# Tuning a nanobody against L-rhamnose mutarotase

The target, a bacterial L-rhamnose mutarotase: MQRKAMVIGIKPECIEEYKKYHADPWPEVLECISKGNVKNFSIFIHGTILFGYFEYYGKNLQADMKKWGENKKMQEWWNIHIPMLEPLEKGKRDDGWIYMDEIFHSI

The starting nanobody: QVQLQESGGGLVQPGGSLRLSCAASGSLSIFTVLGWYRQAPGKQRELVAAISSNGSTDYADSVKGRFTISRDNAKNTVYLQMNSLKPEDTAVYYCTASIHLSEEDYWGQGTQVTVSS

Co-folded model of the target and the binder:
């Protein structure tokens, strides 16, 4: 099991709409997440910063995420939300969450 | 596994043009961002151009107005049209592809572009 934490910015004018979508996510999106061996996926917000956390129980995270990219409902979901986001680092992945190193864990 | 293969690099005089191609082994539709990075000897790798799934583009300031990124989904190919080339554009150019939420990007092997008189 791997713990993953990631951050990205959000456009201030999009915060309420982003929250609305994530308060009632599409069943197809939830199914993709579960089939991707992901559990305890939470997104937190402070100001214009989104913090994501999830736990991965599969064998190959990149391969499982490729299957999400192949799913048409997941593509549709992402096309709604990606324009709302604001990447934190210019000159790097334009739509990408920045994954973070784990520096502490207590059981 | 997705493979990316660049082509179209070479030697060109200042003021010349090149068109780089990046062929993907699968559908481009799975990627939320496609892009080109470059790395000159002794320098850090830098973003040159990116195109999002909704068609939005982004360019490094040093190439704006000279370079154009585009995509052909039917051919699973991404292009970088490079015009008005300068010696400073000399680098290995890498094609990249990203899936939203993925931790790592897919990268090509790179193609050399050399601009010299």
């Amino acid at each position: 099991m791997q713990r993953k934490a990631m951050v990205i910015g959000i456009k201030p004018e999009c915060i309420e709409e982003y929250k609305k979508y994530h308060a009632d996510p599409w069943p197809e999106v939830l199914e993709c997440i579960s089939k991707g061996n992901v559990k305890n996926f939470s997104i937190f917000i402070h100001g214009t910063i989104l913090f994501g956390y999830f736990e991965y129980y599969g064998k190959n995270l990149q391969a499982d995420m490729k299957k999400w990219g192949e799913n048409k409902k997941m593509q549709e979901w992402w096309n709604i939300h990606i324009p709302m986001l604001e990447p934190l680092e210019k000159g790097k992945r334009d739509d990408g969450w920045i994954y973070m190193d784990e520096i502490f864990h207590s059981i | 596994q997705v493979q990316l293969q660049e082509s179209g690099g070479g030697l060109v005089q200042p003021g010349g043009s090149l068109r780089l191609s990046c062929a993907a082994s699968g559908s481009l539709s799975i990627f939320t961002v496609l892009g080109w990075y470059r790395q000159a000897p002794g320098k850090q790798r830098e973003l040159v151009a990116a195109i999002s799934s909704n068609g939005s583009t982004d360019y490094a300031d040093s190439v704006k107005g000279r370079f154009t990124i585009s995509r052909d989904n039917a051919k699973n190919t991404v292009y970088l049209q490079m015009n008005s080339l300068k010696p400073e554009d000399t680098a290995v150019y890498y094609c990249t592809a990203s899936i939203h939420l993925s931790e790592e990007d897919y990268w090509g092997q790179g193609t050399q572009v050399t601009v010299s008189s």

The site spans a helical face of the target (Q62 to I82), strand residues K4 and M6, and a loop running from G91 to Y99. The nanobody meets it mainly through CDR3, supported by CDR1. Both chains are numbered sequentially, without an antibody numbering scheme.

All structures and outcomes here are computed, and none has been tested in the laboratory. Each step mutates the binder and is compared with the best design so far.

## CDR1 and CDR3 at the helical face

Step 1. What verdict would you give I30K+S98Y+D105V for predicted binding?

Result: Very unfavourable; the model finds no reliable pose. Binder I30 originally lies against the target's K66, G69 and E70, S98 grazes target R93, and D105 forms a salt bridge with that arginine. With all three changed, the cause cannot be singled out.

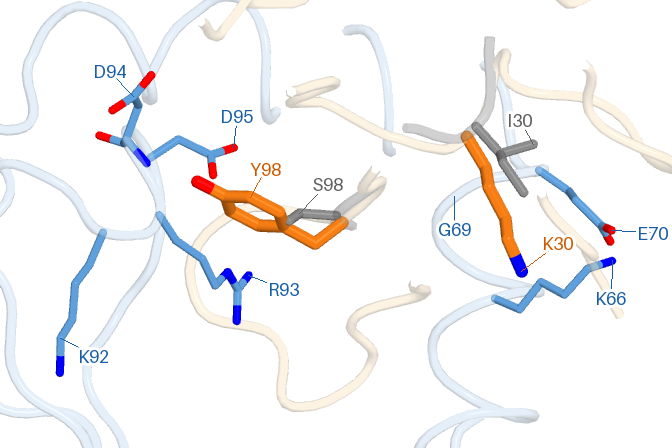
I30K+S98Y laid onto the earlier pose near target K66, E70 and R93, with old side chains gray, new ones orange and target residues blue. These views use one predicted model apiece and draw its polar contacts as dashes; a bond that most other predictions lack is treated as absent in the text.

Step 2. Going by the prediction, should I99L+S102F+E103W be avoided?

Result: Yes, modelled binding drops sharply, and the placement becomes uncertain. The mutations reshape binder I99, which rests on target M65, K66 and W78, and remove E103's salt bridge to target K4. Two new aromatic rings may also crowd the interface.

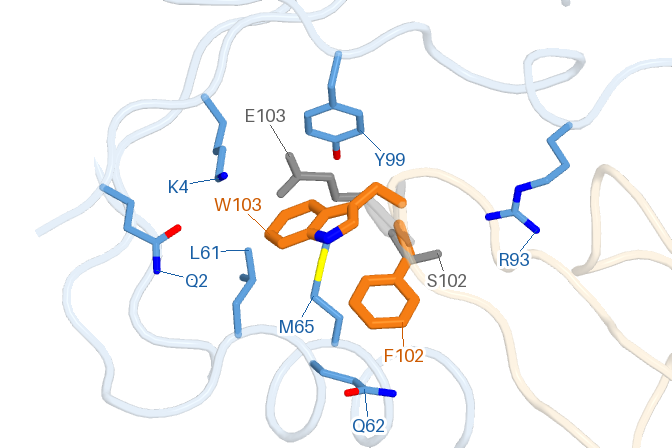
S102F+E103W with target K4, Q62, M65 and Y99.

Step 3. Is the T32N variant predicted to strengthen or weaken binding?

Result: Predicted to strengthen it. This CDR1 residue keeps touching the target's W78 and I82 but trades a hydrogen bond to D95 for one to Q75. The backbone of binder I30 also bonds to Q75, so the amide seems to secure the loop against the helix. T32N is carried forward.

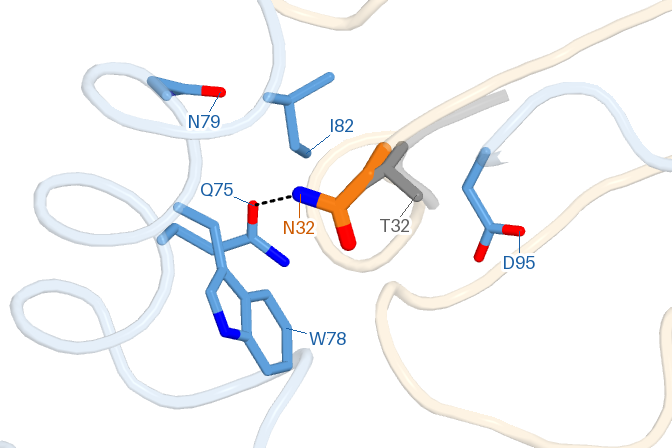
T32N with target Q75, W78, I82 and D95.

Step 4. What is the expected binding outcome of I30P+L101M+S102I?

Result: Probably diminished binding. Proline loses contact with target K66, and methionine with target M6 and W78. Isoleucine at binder position 102 gives up serine's hydrogen bond to target Q62 and its backbone bond to R93. Any of these losses could contribute.

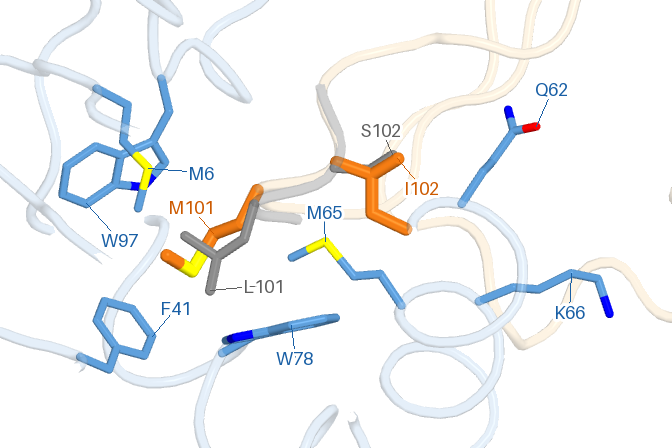
L101M+S102I with target M6, F41, Q62, M65 and W78.

## CDR3 and its neighbouring loops

Step 5. Is S98N favourable or unfavourable for predicted binding?

Result: Strongly unfavourable, with no trustworthy pose. The serine only brushes the target's R93, so its contacts do not explain the result. Asparagine might disturb the shape of CDR3.

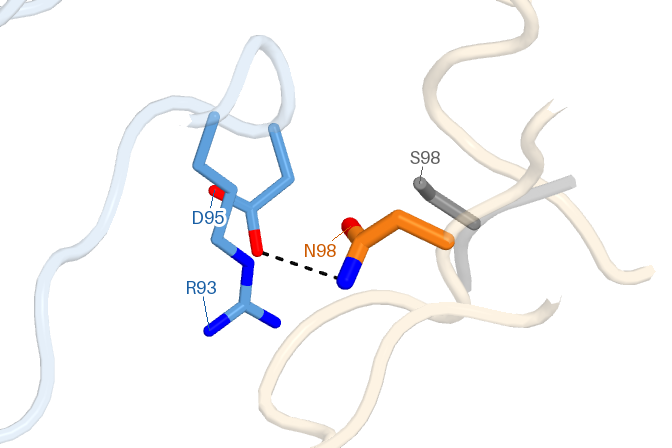
S98N with target R93 and D95.

Step 6. How would you judge S53P+L101F+Y106F for modelled binding?

Result: Unfavourable by a wide margin; the complex cannot be modelled with confidence. Proline removes the hydroxyl of binder S53, a residue that bonds to target N79, and Y106F alters a contact with target Q62. F101 brings a rigid ring to the pocket lined by target M6, F41, W78 and W97. Their separate effects are unknown.

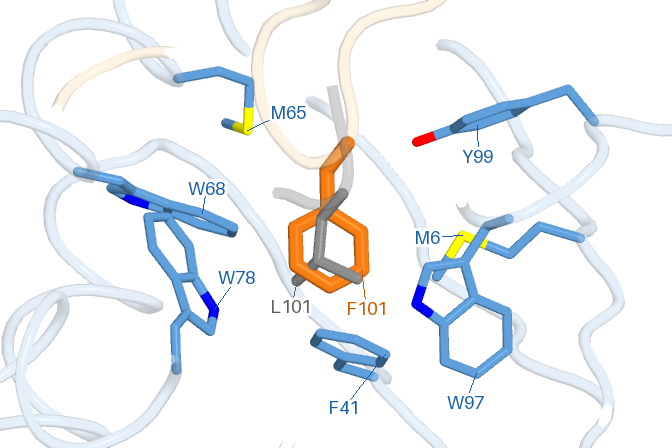
L101F with target M6, F41, W78 and W97.

Step 7. Do the predictions advise against L101M alone?

Result: Not necessarily; it looks neutral and is not kept. Methionine retains the target's M6 and F41 and the backbone bond to its Y99, while losing W78 and W97. A flexible hydrophobic chain seems an adequate substitute, which suggests that step 4's decline involves the other mutations.

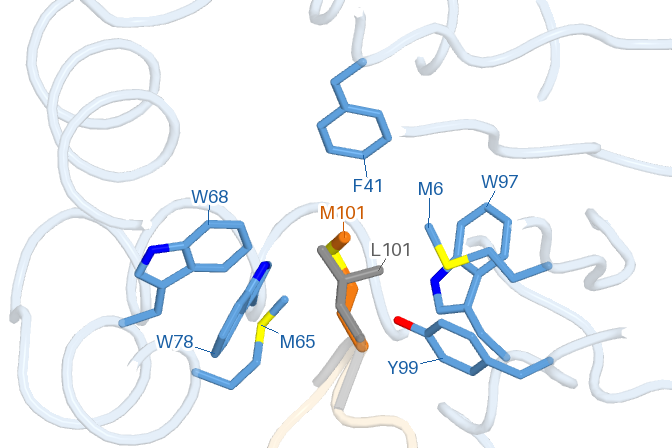
L101M with target M6, F41, W78 and W97.

Step 8. Is V33Y predicted to tighten or loosen binding?

Result: Neither; predicted binding stays about the same. Valine in CDR1 touches only target D95, whereas tyrosine also reaches I82 and D94. Binder D105 meanwhile loses packing against target R93, possibly offsetting the gain. The mutation is set aside.

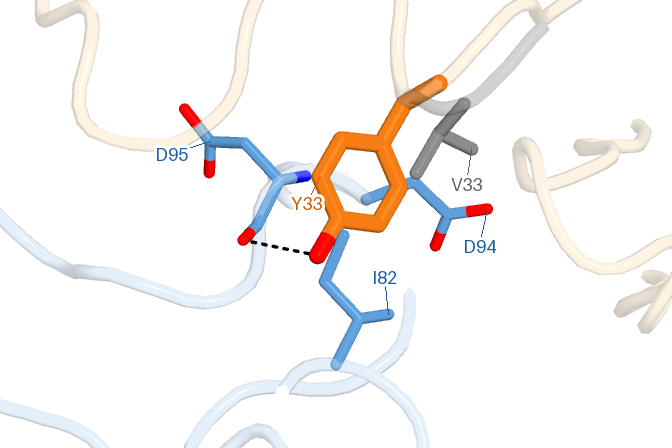
V33Y with target I82, D94 and D95.

Step 9. What binding outcome is expected from S29Y+I99S+L101Q?

Result: Probably much weaker binding, as no dependable pose emerges. Binder S29 is peripheral, but I99 and L101 cover the target's M65, W78 and nearby hydrophobic residues. Making both polar is a plausible cause, though not an isolated one.

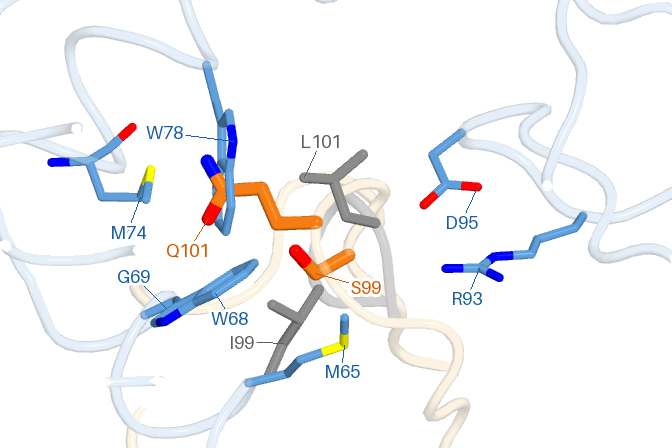
I99S+L101Q laid onto the earlier pose, with target M65, W68 and W78.

Step 10. Does the model rate L101S as favourable or unfavourable?

Result: Highly unfavourable for predicted binding, leaving the pose unresolved. Serine is presumably too small and polar to replace leucine among the target's M6, F41, W78 and W97. This lone mutation marks binder position 101 as a likely anchor.

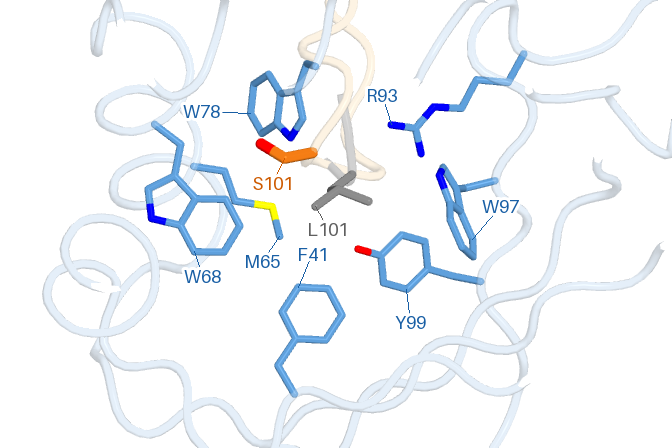
L101S laid onto the earlier pose, with target F41, W68, W78 and W97.

Step 11. What is your verdict on L101H+S102D+Y106W for computed binding?

Result: Very unfavourable, without a convincing pose. Histidine puts a polar ring at the hydrophobic anchor, in line with the previous step. However, binder S102 and Y106 both contact target Q62, and added charge or bulk there could also matter.

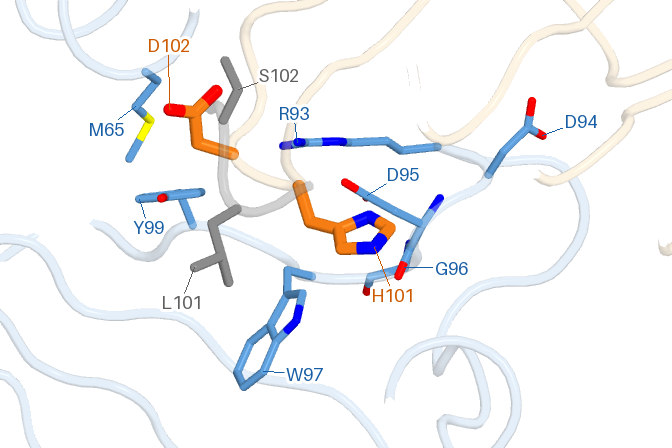
L101H+S102D laid onto the earlier pose, with target M65, R93, W97 and Y99.

## CDR1 and the target's loop around R93

Step 12. On the model's evidence, should S29T be avoided?

Result: Not necessarily; predicted binding is flat. Serine and threonine both merely skim the target's G69 and Q75, so the extra methyl group apparently has little to do. The design keeps S29.

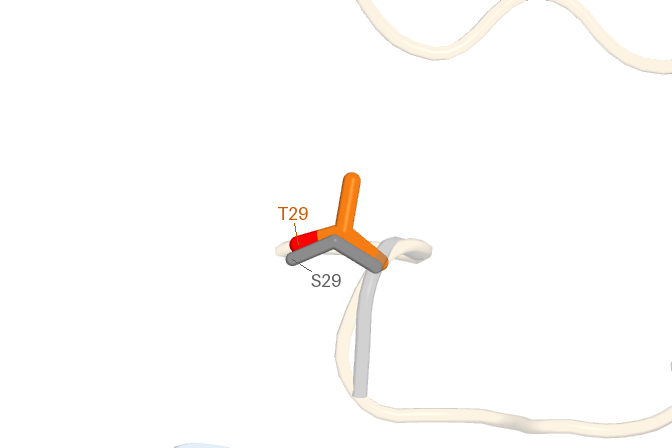
S29T, with no target residue close enough to be drawn.

Step 13. Is V33Y+S98R+L101M predicted to strengthen or weaken binding?

Result: Predicted to strengthen it, and all three are carried forward. Binder Y33 extends beyond target D95 to I82 and G96, while M101 keeps leucine's partners and adds M65 and W68. Binder R98 bonds to the backbone of target D95, despite lying near the positive R93. V33Y and L101M are each neutral alone, so the gain probably comes from the arginine or from the mutations acting together.

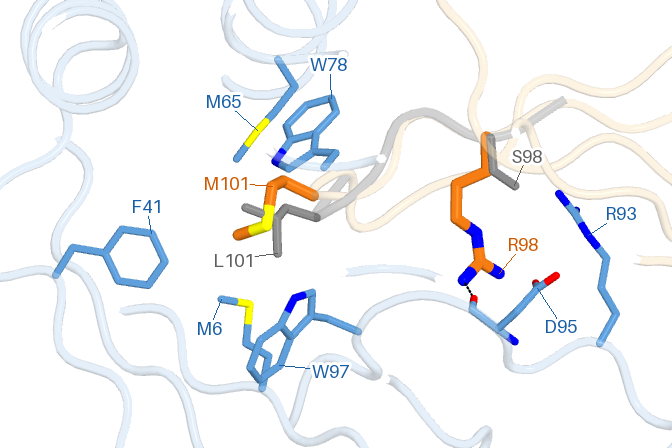
S98R+L101M with target M6, F41, M65, R93 and D95.

Step 14. What is F31R expected to do to binding?

Result: Probably diminish it greatly. The phenylalanine scarcely reaches target Q75, and arginine makes no lasting contact. Yet the pose shifts, and neighbouring binder I30 loses target K66, E70 and its backbone bond to Q75. F31 may therefore support the shape of CDR1.

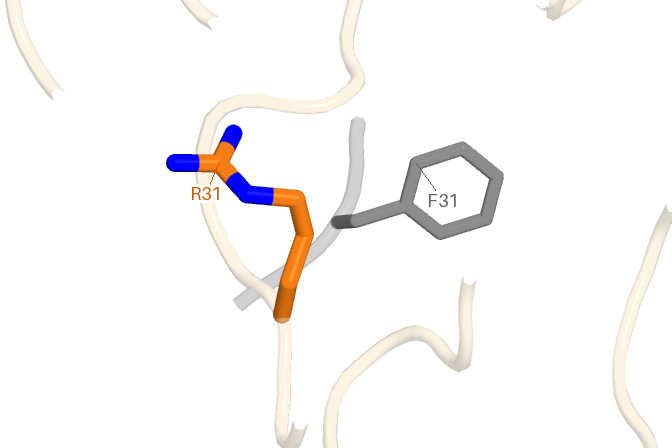
F31R, with no target residue near enough to be shown.

Step 15. Is Y33R+D58L+R98Y favourable or unfavourable in the prediction?

Result: Neither; it looks neutral and is not adopted. Binder R33 gains a salt bridge to target D95 but loses I82 and G96. Y98 swaps arginine's bond to the D95 backbone for contact with G96, and L58 in CDR2 finds no steady partner. Gains and losses may cancel, with an arginine still facing the acidic loop.

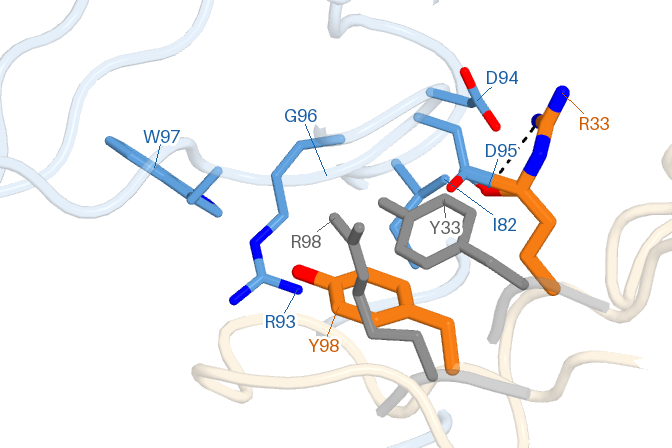
Y33R+R98Y with target I82, D94, D95 and G96.

Step 16. What verdict does D105S earn for predicted binding?

Result: Favourable; it goes up, and the mutation is kept. The salt bridge to target R93 disappears, and serine has no stable contact of its own. However, binder Y33 now reaches target D94, and R98 bonds to the backbone of target W97. Removing the aspartate may free R98 to settle against this loop.

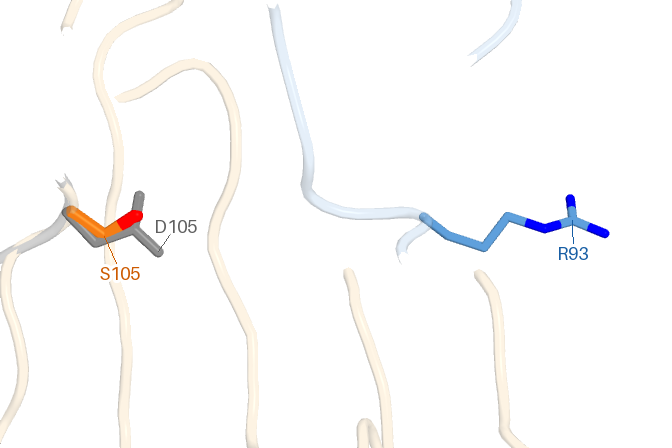
D105S with target R93.

## CDR2 and CDR3

Step 17. Does the modelling argue for avoiding T57A+D58Q+H100Y?

Result: No, it boosts predicted binding, and all three are retained. Binder D58 only grazes target R93, whereas glutamine touches K90 and hydrogen-bonds to D95 and the backbones of G91 and R93. A neutral amide plausibly suits this partly acidic loop better. Y100 keeps histidine's contacts with target W78, I82 and W97, adding L85 and a hydrogen bond to W97. Position 57 has no steady contact before or after, and no mutation can be credited alone.

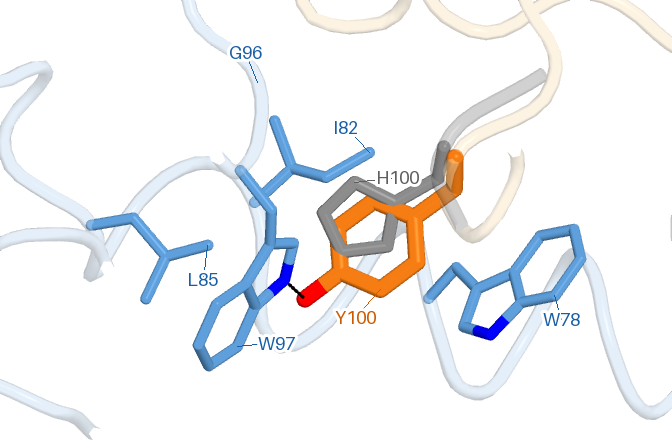
H100Y with target W78, I82, L85 and W97.

Step 18. Is N54F+I99M+E103F predicted to make binding stronger or weaker?

Result: Predicted to weaken it. Binder F54 spreads from target I82 to N79 and P83, and M99 keeps isoleucine's partners, but F103 cannot form the salt bridge to target K4. The hydrogen bonds from binder S53 to target N79 and from S102 to target Q62 also vanish. The added hydrophobic contact apparently fails to repay these losses.

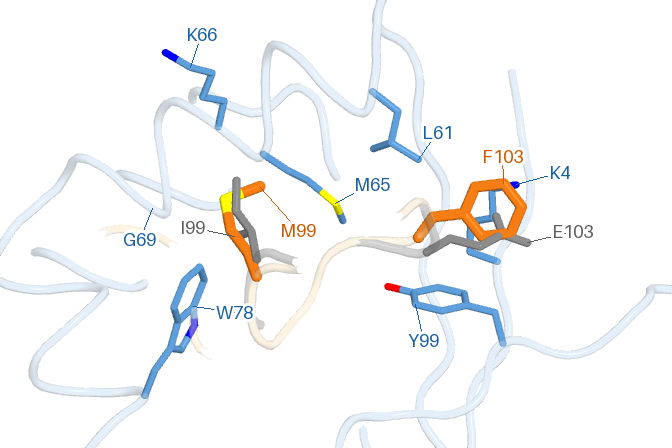
I99M+E103F with target K4, M65, K66, W78 and Y99.

## What this target wants from a binder

The best design overall comes from step 17 and carries T32N+V33Y+T57A+D58Q+S98R+H100Y+L101M+D105S. It has a confidently modelled interface and is predicted to bind far better than the start.

Its sequence: QVQLQESGGGLVQPGGSLRLSCAASGSLSIFNYLGWYRQAPGKQRELVAAISSNGSAQYADSVKGRFTISRDNAKNTVYLQMNSLKPEDTAVYYCTARIYMSEESYWGQGTQVTVSS

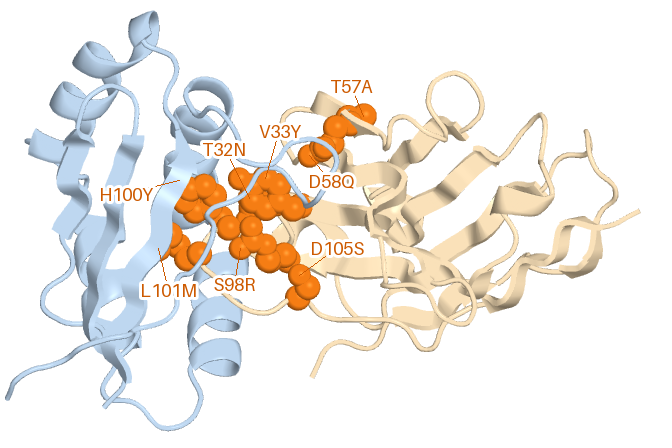
The final complex, with the target pale blue, the binder pale orange and side chains that differ from the start as orange spheres.

The predictions favour a hydrophobic core in CDR3. Binder position 101 suits leucine or methionine, set among the target's M6, F41 and W78. Beside it, I99 covers target M65 and K66, and Y100 offers both a ring and a hydrogen bond to target W97.

Around that core, they favour well-placed polar groups. Binder N32 bonds to target Q75, S53 to N79 and S102 to Q62, while E103 pairs with K4. The target's K90 to W97 loop is met by the binder's Q58 amide, Y33 ring and R98, which ends up in a salt bridge with target D94. Several of these arrive in combinations, so their individual worth is uncertain. At binder position 105, serine is preferred to aspartate despite the lost salt bridge.

The predictions discourage a small polar residue at 101, asparagine at 98 and arginine in place of F31. Combinations that replace S102 or E103 also fare poorly. A residue with little target contact is not automatically safe to change, since it may help hold a loop in shape.